The Syd protein (SUKH-2) from Ruminococcus posed a problem of mixed chemistry. The site combined aromatic and aliphatic side chains with acidic groups and exposed backbone, much of it on loops and strands. A helical minibinder had to cover the nonpolar parts while leaving the polar ones with either a partner or access to water.

Target sequence: MPYIEKLSHTGLYLNDTLDNESYAEWTPVLQDKPVDFAKAESILGFRVSEQIREYLSVYWFLPLDGHFDSEIGTIGVTLDMLVPDTDISELLAVNFNFEDTNYLNEHNWLKIGGCSIDGDDGWLVMADNETDKVLAVQPVDRKSVHLADSIEELLIKMEL

Starting binder, 64 residues: MDIFKELVKEIKGMPYEEQKKIIKEFAEKYIEENKDKLKPSQIYEIKQEMLYYIGKLFYLKQQQ

The two are predicted to dock like this:
Amino acid sequence: MPYIEKLSHTGLYLNDTLDNESYAEWTPVLQDKPVDFAKAESILGFRVSEQIREYLSVYWFLPLDGHFDSEIGTIGVTLDMLVPDTDISELLAVNFNFEDTNYLNEHNWLKIGGCSIDGDDGWLVMADNETDKVLAVQPVDRKSVHLADSIEELLIKMEL
Amino acid sequence: MDIFKELVKEIKGMPYEEQKKIIKEFAEKYIEENKDKLKPSQIYEIKQEMLYYIGKLFYLKQQQ
């Protein structure tokens, strides 16, 4: 996955006491077991797309901050981490856990991070399970805007 | 508030699997003891902090 190799150059703060004061480089680590989406799909009520299955099944990775310029403004993105102890059903259903989400319930969108648009924070970064497109979403305002045609395209254009 | 800050100091030097178990059990206990006070968003944040520390421990284990 070429886009995952791009992520491997991001600095990571590590230390002897696990606080954020030491520098270390990290690289994504290949997953060693199949990921089971059955529980998540039962909660969601739909089958997770092949794009999302691939994205969540290949590598472990820490959170990644990046940015890019677009027609709608300067986008600052943080992608959610995926680590060995991640509960896939909690990861994929997070948008049901902490928002009043009637708008989100109308769509088969899966959260992969958060973003700002021209410094306006609080947008969810969501993959549309039906079209594979990546959207920035403000659920309370019922707003959605296009960020990328796929997760891979998003990752390629993010500058770290 | 970072509920794991003192815990991670106490488990320094332990094997990864033991550190991970302790962090998970601590988070579960804290959430259970405070469930009447915690909003769903606060529970989510605690779980994300837990996973972030476990993730850092995982990457420290990978480095040689």
């Amino acid at each position: 996955m070429p886009y995952i190799e791009k992520l491997s150059h991001t600095g990571l703060y590590l230390n002897d006491t696990l606080d954020n004061e030491s520098y270390a480089e990290w690289t994504p680590v290949l997953q060693d077991k199949p990921v089971d989406f059955a529980k998540a799909e039962s909660i969601l009520g739909f089958r997770v797309s092949e794009q999302i299955r691939e994205y969540l099944s290949v590598y472990w990775f820490l959170p990644l901050d990046g940015h890019f310029d677009s027609e709608i403004g300067t986008i600052g993105v943080t992608l959610d981490m995926l680590v060995p102890d991640t509960d896939i059903s909690e990861l994929l259903a997070v948008n049901f856990n902490f928002e009043d989400t009637n708008y989100l319930n109308e769509h088969n969108w899966l959260k992969i991070g958060g973003c700002s648009i021209d410094g306006d924070d609080g947008w969810l970064v969501m993959a549309d399970n039906e079209t594979d497109k990546v959207l920035a979403v403000q659920p309370v305002d019922r707003k959605s805007v296009h960020l990328a045609d796929s997760i891979e395209e998003l990752l390629i254009k993010m500058e770290l | 508030m970072d509920i794991f800050k003192e815990l991670v100091k106490e488990i320094k030097g332990m094997p990864y699997e033991e550190q991970k178990k302790i962090i998970k059990e601590f988070a579960e206990k804290y959430i259970e003891e405070n469930k009447d006070k915690l909003k769903p968003s606060q529970i989510y944040e605690i779980k994300q902090e837990m996973l972030y520390y476990i993730g850092k421990l995982f990457y420290l284990k990978q480095q040689q």

All structures and effects were obtained by computation, and none was measured experimentally. Each variant was built on the best design so far, the incumbent, and compared with it. Substitutions were always in the binder, whose third helix supplied most of the starting interface.

## Variant 1: p.Lys20Arg

Lys20, in the binder's second helix, lay against target Asp85 and formed a salt bridge with it. Here p.Lys20Arg raised predicted binding, and the variant became the incumbent. Arginine kept both interactions. Its broad guanidinium group may have paired with the carboxylate more favorably than the lysine amine did.

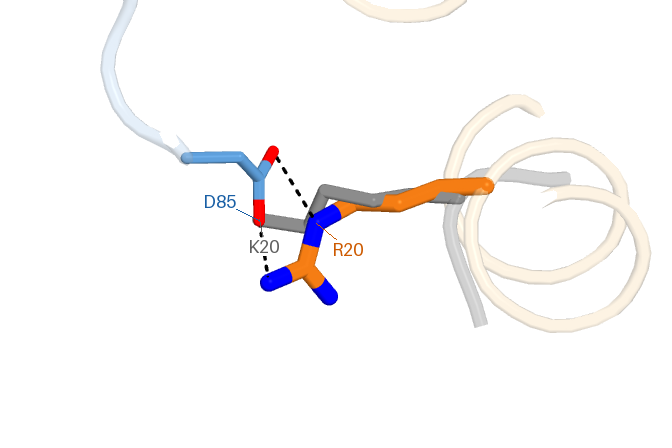
The p.Lys20Arg substitution beside target Asp85, with the old side chain gray, the new one orange and target residues blue. The close-ups each come from a single predicted structure, whose polar contacts are dashed; a bond that most other predictions lack is treated as absent in the text.

## Variant 2: p.Asp2Glu

Asp2, near the binder's N-terminus, had no steady contact with the target. Lengthening it with p.Asp2Glu left modelled binding as it was, and the incumbent stayed. Glutamate only grazed target Leu18, a nonpolar residue with little to offer an acid.

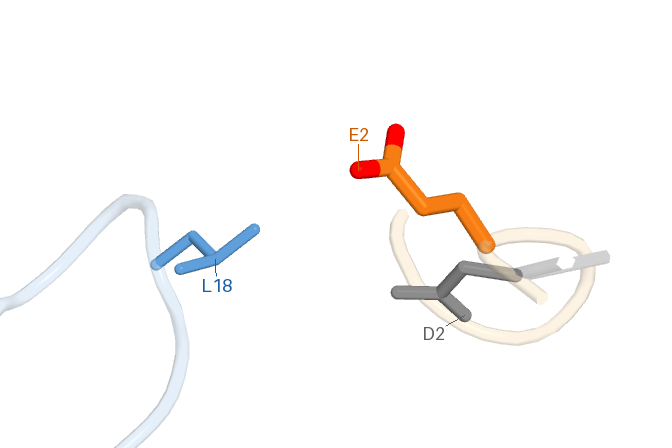
Close-up of p.Asp2Glu with target Leu18.

## Variant 3: p.Gln63His

Gln63, at the end of the third helix, hydrogen-bonded to the backbone of target Glu25. Given p.Gln63His, the variant was expected to equal the incumbent in binding, and it was not kept. Histidine lost the bond and merely brushed target Glu25 and Trp26, suggesting that this peripheral bond was worth little.

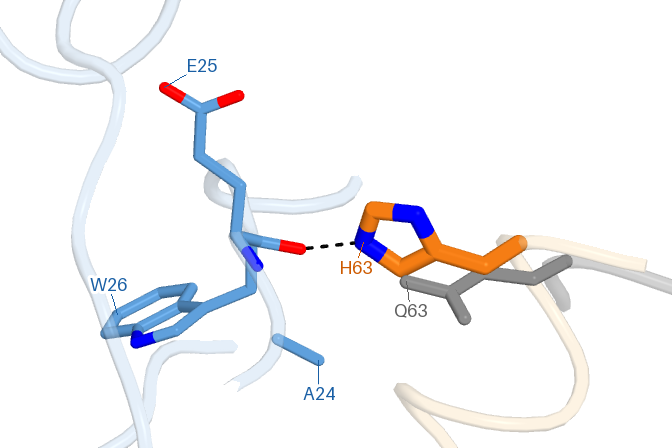
Close-up of p.Gln63His with target Ala24, Glu25 and Trp26.

## Variant 4: p.Gly55Lys

Gly55, midway along the third helix, lightly touched target Leu62 and Val83. The model indicated that p.Gly55Lys greatly weakened the interface, and the variant was dropped. No reliable bound arrangement emerged, so no new contacts could be read. Glycine probably let the helix approach a nonpolar surface that had neither room nor a charge partner for lysine.

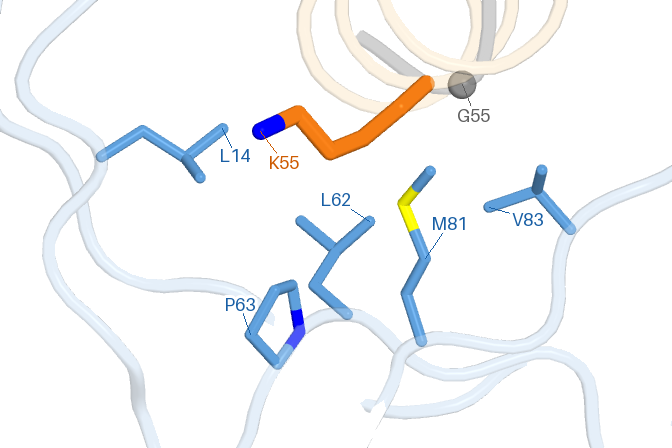
Close-up of p.Gly55Lys with target Leu14, Leu62, Pro63, Met81 and Val83.

## Variant 5: p.Leu51Arg and p.Lys56Arg

Both positions lay in the third helix. Leu51 rested on target Met81, Val83, Asp85 and Thr86, while Lys56 skimmed the Asn15 to Leu18 stretch and Leu62. Here p.Leu51Arg with p.Lys56Arg lowered predicted binding, so the incumbent stood.

Arg51 traded the leucine's packing for a salt bridge with target Glu90. Arg56 settled against target Leu18, and binder Lys47 gained packing on Glu90. An ion pair may have been poor compensation for the lost nonpolar fit, although neither substitution was tested alone.

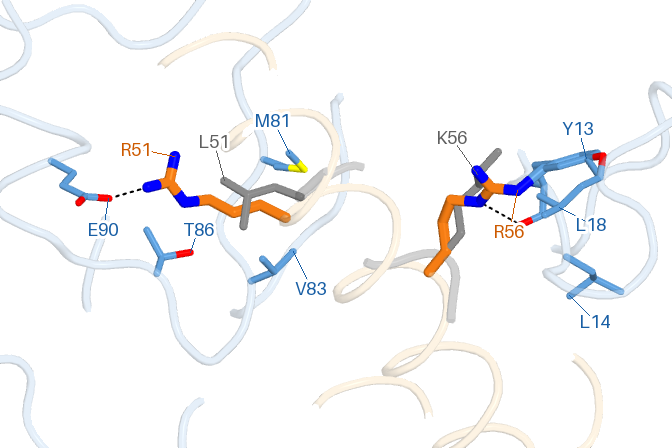
Close-up of p.Leu51Arg and p.Lys56Arg with target Leu14, Leu18, Met81, Val83, Thr86 and Glu90.

## Variant 6: p.Tyr44Glu and p.Leu51Val

Tyr44, early in the third helix, lay on target Asn97 and hydrogen-bonded to Lys111. Leu51 again started on its patch around target Val83. Together, p.Tyr44Glu and p.Leu51Val sharply weakened computed binding and were discarded.

Glu44 put a negative charge near target Glu90, and the shorter Val51 held on to Met81 alone. Binder Tyr59 also lost a hydrogen bond to the backbone of target Val29. Repulsion and reduced packing could both have contributed, in unknown shares.

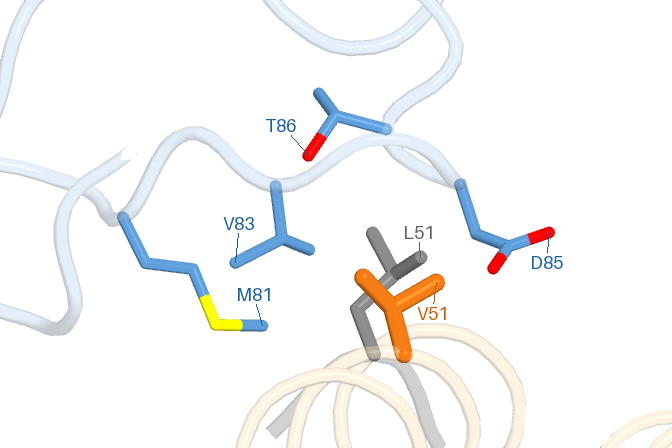
Close-up of p.Leu51Val with target Met81, Val83, Asp85 and Thr86.

## Variant 7: p.Tyr44Ala

This variant changed only Tyr44, the partner of target Asn97 and Lys111. Given p.Tyr44Ala, it was expected to fall short of the incumbent in binding, and it was set aside. Alanine made no steady target contact. The tyrosine therefore appeared useful in its own right, since removing it was costly even with no repelling charge introduced.

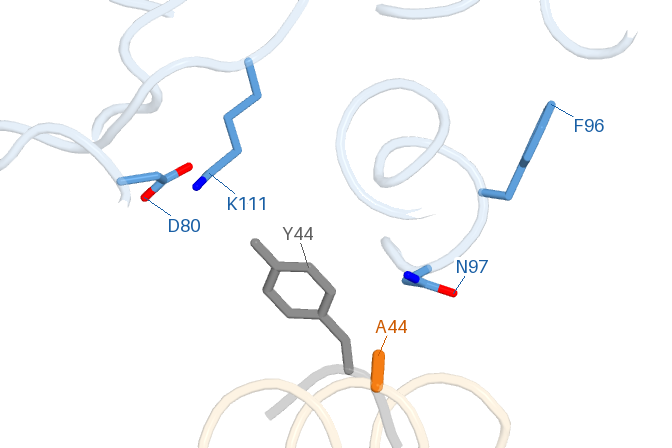
Close-up of p.Tyr44Ala with target Asp80, Phe96, Asn97 and Lys111.

## Variant 8: p.Ser41Gln

Ser41, at the start of the third helix, made a backbone-to-backbone hydrogen bond with target Asn97. According to the model, p.Ser41Gln left the interface about as strong, and the incumbent remained. Glutamine reached target Phe98 instead, apparently an even exchange at the rim of the site.

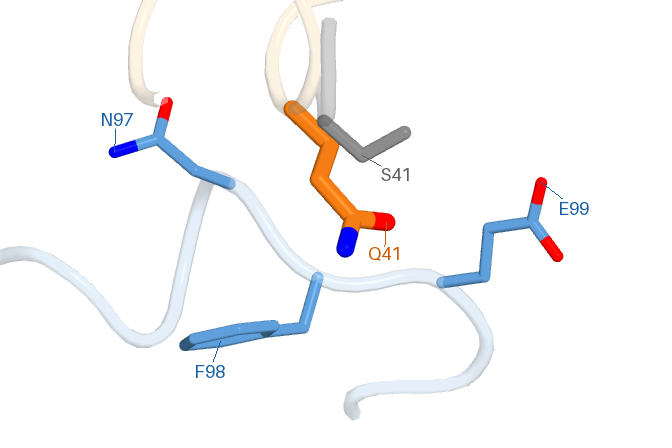
Close-up of p.Ser41Gln with target Asn97, Phe98 and Glu99.

## Variant 9: p.Arg20Ser

Arg20 provided packing and a salt bridge at target Asp85. Here p.Arg20Ser lowered predicted binding, so arginine was retained. Serine offered Asp85 only a hydrogen bond, and binder Leu51 lost its contact with that residue. New packing by binder Lys24 on Asp85, and by Lys56 and Leu60 on target Leu18, did not compensate. The order of arginine, then lysine, then serine suggested a preference for a long, positive side chain.

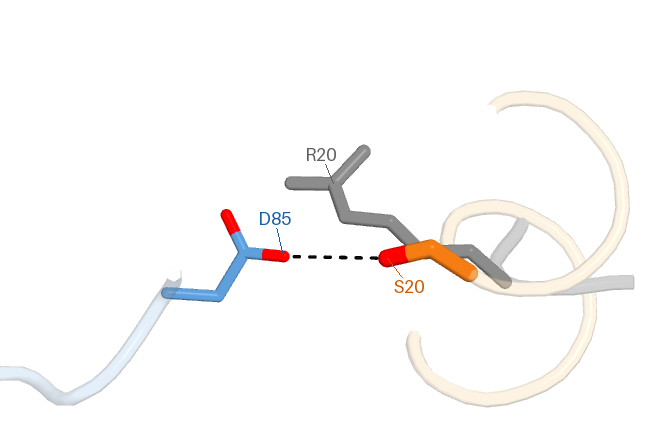
Close-up of p.Arg20Ser with target Asp85.

## Variant 10: p.Gln48Tyr and p.Phe58Trp

In the third helix, Gln48 scarcely reached target Met81, and Phe58 sat against Val29, Trp60 and Pro84. The combination of p.Gln48Tyr and p.Phe58Trp strengthened modelled binding, and both passed into the new incumbent.

Tyr48 packed against target Asp80 and Met81, Trp58 kept the phenylalanine's partners with a larger ring, and binder Lys56 gained packing on target Leu62. Burying more surface under aromatic rings was a plausible explanation, but the gain could not be assigned to either substitution.

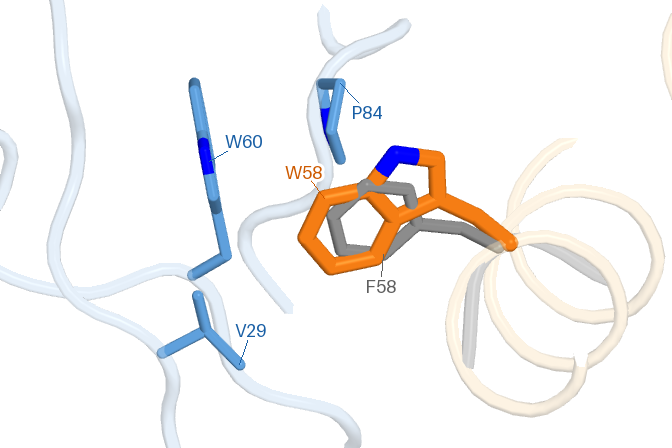
Close-up of p.Phe58Trp with target Val29, Trp60 and Pro84.

## Variant 11: p.Tyr59Phe

Tyr59, late in the third helix, nestled among target Trp26, Thr27, Val29, Phe61 and Leu62. It also hydrogen-bonded to the backbone at Thr27, Val29 and Trp60. Given p.Tyr59Phe, the variant was expected to surpass the incumbent in binding, and it took its place.

Phenylalanine gave up those bonds and packed against target Trp26, Val29, Trp60, Phe61 and Leu62. In this largely nonpolar pocket, the hydroxyl's bonds may not have repaid the cost of removing it from water. Elsewhere, binder Lys12 gained contact with target Leu18, while Tyr44 lost its bond to target Lys111 and Tyr48 its packing on Asp80.

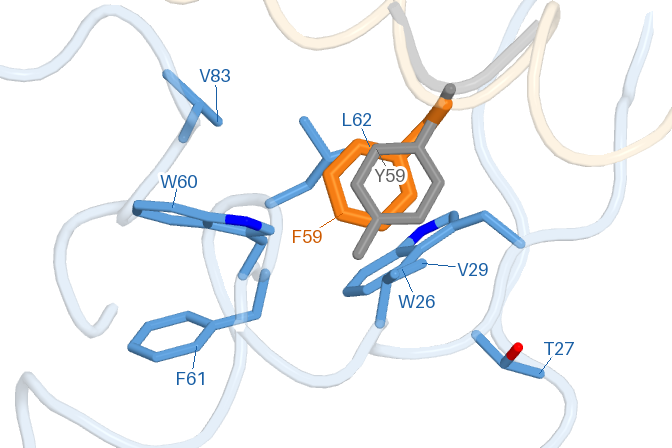
Close-up of p.Tyr59Phe with target Trp26, Thr27, Val29, Trp60, Phe61 and Leu62.

## Variant 12: p.Lys9Asn

Lys9, in the first helix, had no consistent target partner. In the model, p.Lys9Asn left the interface intact, and the incumbent was unchanged. Asparagine only skimmed target Leu18, so the position probably lay too far out to matter much.

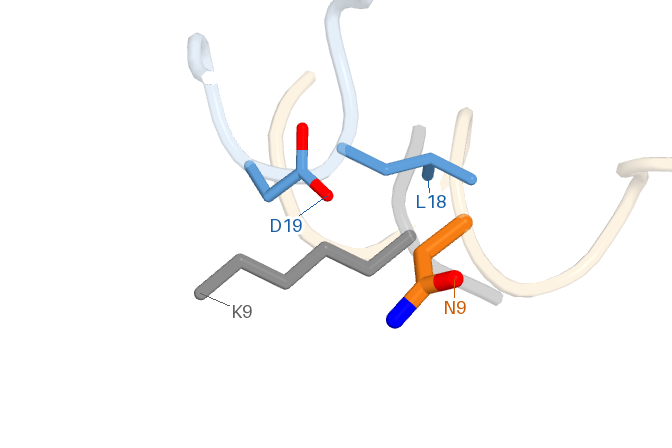
Close-up of p.Lys9Asn with target Leu18 and Asp19.

## Variant 13: p.Leu60Val

Binder Leu60, in the third helix, leaned on target Leu14. Here p.Leu60Val kept predicted binding steady and was not adopted. Valine made only glancing contact with target Leu14 and Thr17, and binder Tyr44 lost its packing on target Asn97. The leucine pairing seemed to contribute little.

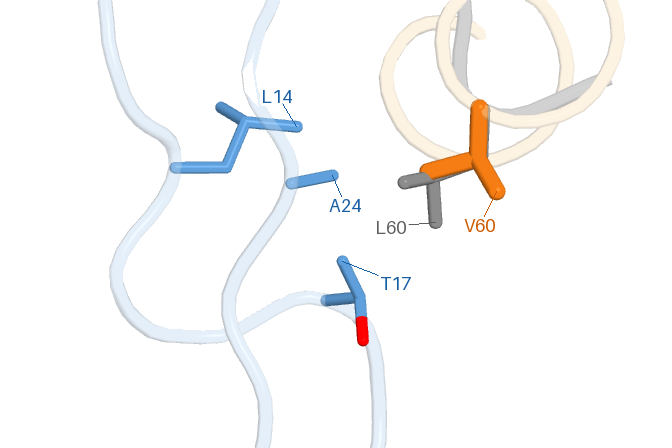
Close-up of p.Leu60Val with target Leu14, Thr17 and Ala24.

## Variant 14: p.Leu60Ala

The same leucine, resting on target Leu14, was cut back further. With p.Leu60Ala, computed binding stayed about level, and the incumbent held. Alanine had no steady target contact. Binder Tyr44 exchanged target Asn97 for Lys111, Tyr48 regained Asp80, and Lys12 lost Leu18. Taken with the valine result, this suggested that position 60 did not need bulk.

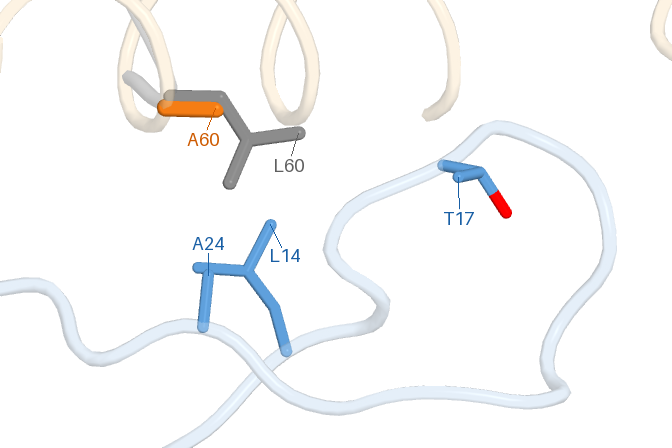
Close-up of p.Leu60Ala with target Leu14, Thr17 and Ala24.

## Variant 15: p.Phe59Met

Phe59 occupied the pocket lined by target Trp26, Val29, Trp60, Phe61 and Leu62. Given p.Phe59Met, the variant was expected to match the incumbent in binding, and phenylalanine stayed.

Methionine kept all those partners except Trp60. Binder Gln62 gained packing on target Val29, Gln63 swapped its bond to Glu25 for packing on Trp26, and Tyr44 shifted from Asn97 to Phe96. The pocket seemed to favor nonpolar bulk without requiring a ring.

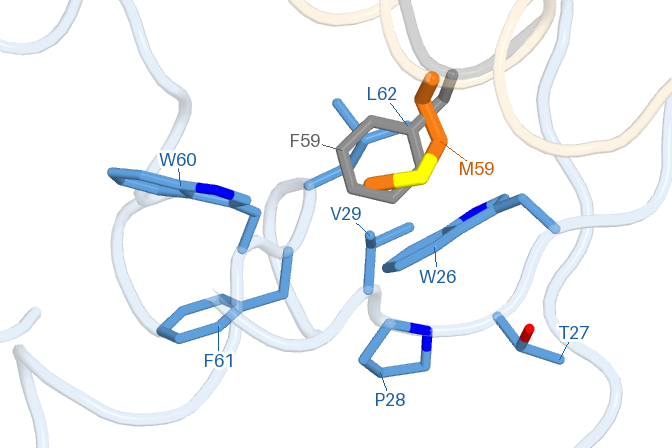
Close-up of p.Phe59Met with target Trp26, Val29, Trp60, Phe61 and Leu62.

## Variant 16: p.Leu57Ile

Leu57, in the third helix, lay against target Thr17. The model suggested that p.Leu57Ile preserved the strength of the interface, and it was not carried forward. Isoleucine lost steady contact, while binder Lys24 gained packing on target Asp85 and Tyr48 on Asp80. Either the Thr17 contact was minor or these gains offset it.

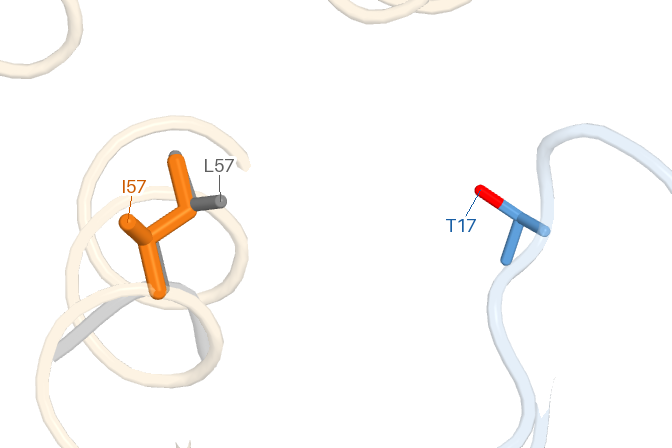
Close-up of p.Leu57Ile with target Thr17.

## Variant 17: p.Gln63Thr

Gln63 still held its hydrogen bond to the backbone of target Glu25. Here p.Gln63Thr kept predicted binding steady, leaving the incumbent in place. Threonine just brushed target Glu25 and Trp26, and binder Tyr44 lost contact with target Asn97. As with histidine, the hydrogen bond appeared dispensable.

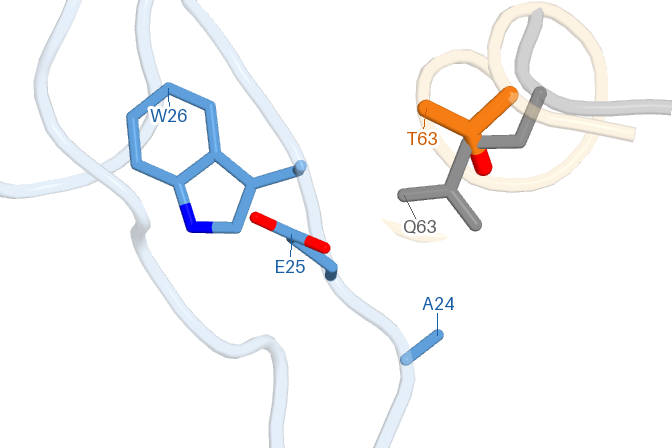
Close-up of p.Gln63Thr with target Ala24, Glu25 and Trp26.

## Variant 18: p.Ser41Asp

In this incumbent, Ser41 was only in light contact with target Asn97. Introducing p.Ser41Asp left modelled binding essentially unchanged, and serine remained. Aspartate grazed target Phe98. Like the glutamine result, this pointed to a tolerant position at the edge.

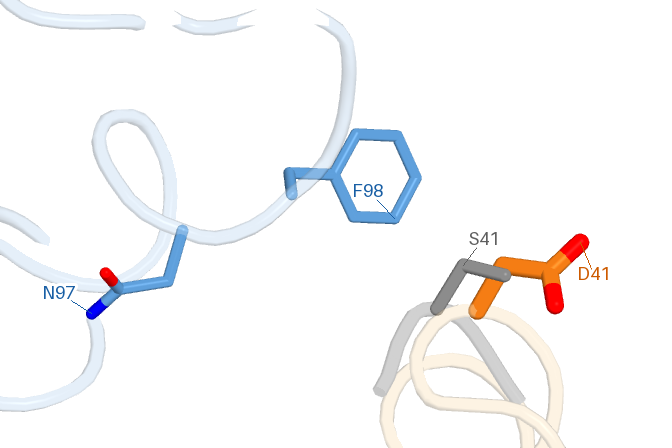
Close-up of p.Ser41Asp with target Asn97 and Phe98.

## The resulting design

The best design was variant 11, carrying p.Lys20Arg, p.Gln48Tyr, p.Phe58Trp and p.Tyr59Phe. It was predicted to bind far better than the starting design, with a confidently modelled interface.

Final binder: MDIFKELVKEIKGMPYEEQRKIIKEFAEKYIEENKDKLKPSQIYEIKYEMLYYIGKLWFLKQQQ

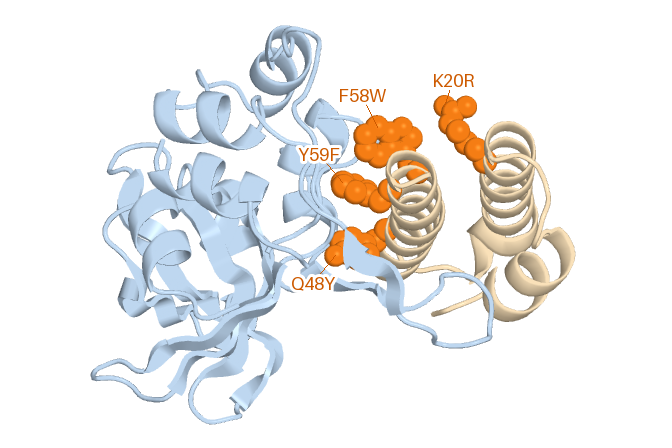
The whole final complex, with the target pale blue, the binder pale orange and the side chains that differ from the start as orange spheres.

## What the target wanted

The predictions favored close, largely nonpolar packing along the binder's third helix. Position 59 suited phenylalanine or methionine in the pocket between target Trp26 and Leu62. Tyr48 on target Met81 and Trp58 on Val29, Trp60 and Pro84 were favored as a pair. Tyr44 near target Asn97 was worth keeping, and so probably was Leu51 over Val83 and Thr86, though it was never changed alone.

Among charged contacts, the predictions favored a long cation at binder position 20, preferably arginine, facing target Asp85. Binder Lys24 and Lys47 also formed salt bridges, with target Asp85 and Glu90 respectively, but were not tested. Binder positions 2, 9, 41, 57, 60 and 63 tolerated the substitutions tried without a predicted gain.

The predictions argued against a large, charged residue in place of Gly55 and against short side chains at positions 20 and 44. On the weaker evidence of paired substitutions, they also disfavored an acid at position 44, near target Glu90, and a shorter or charged replacement for Leu51.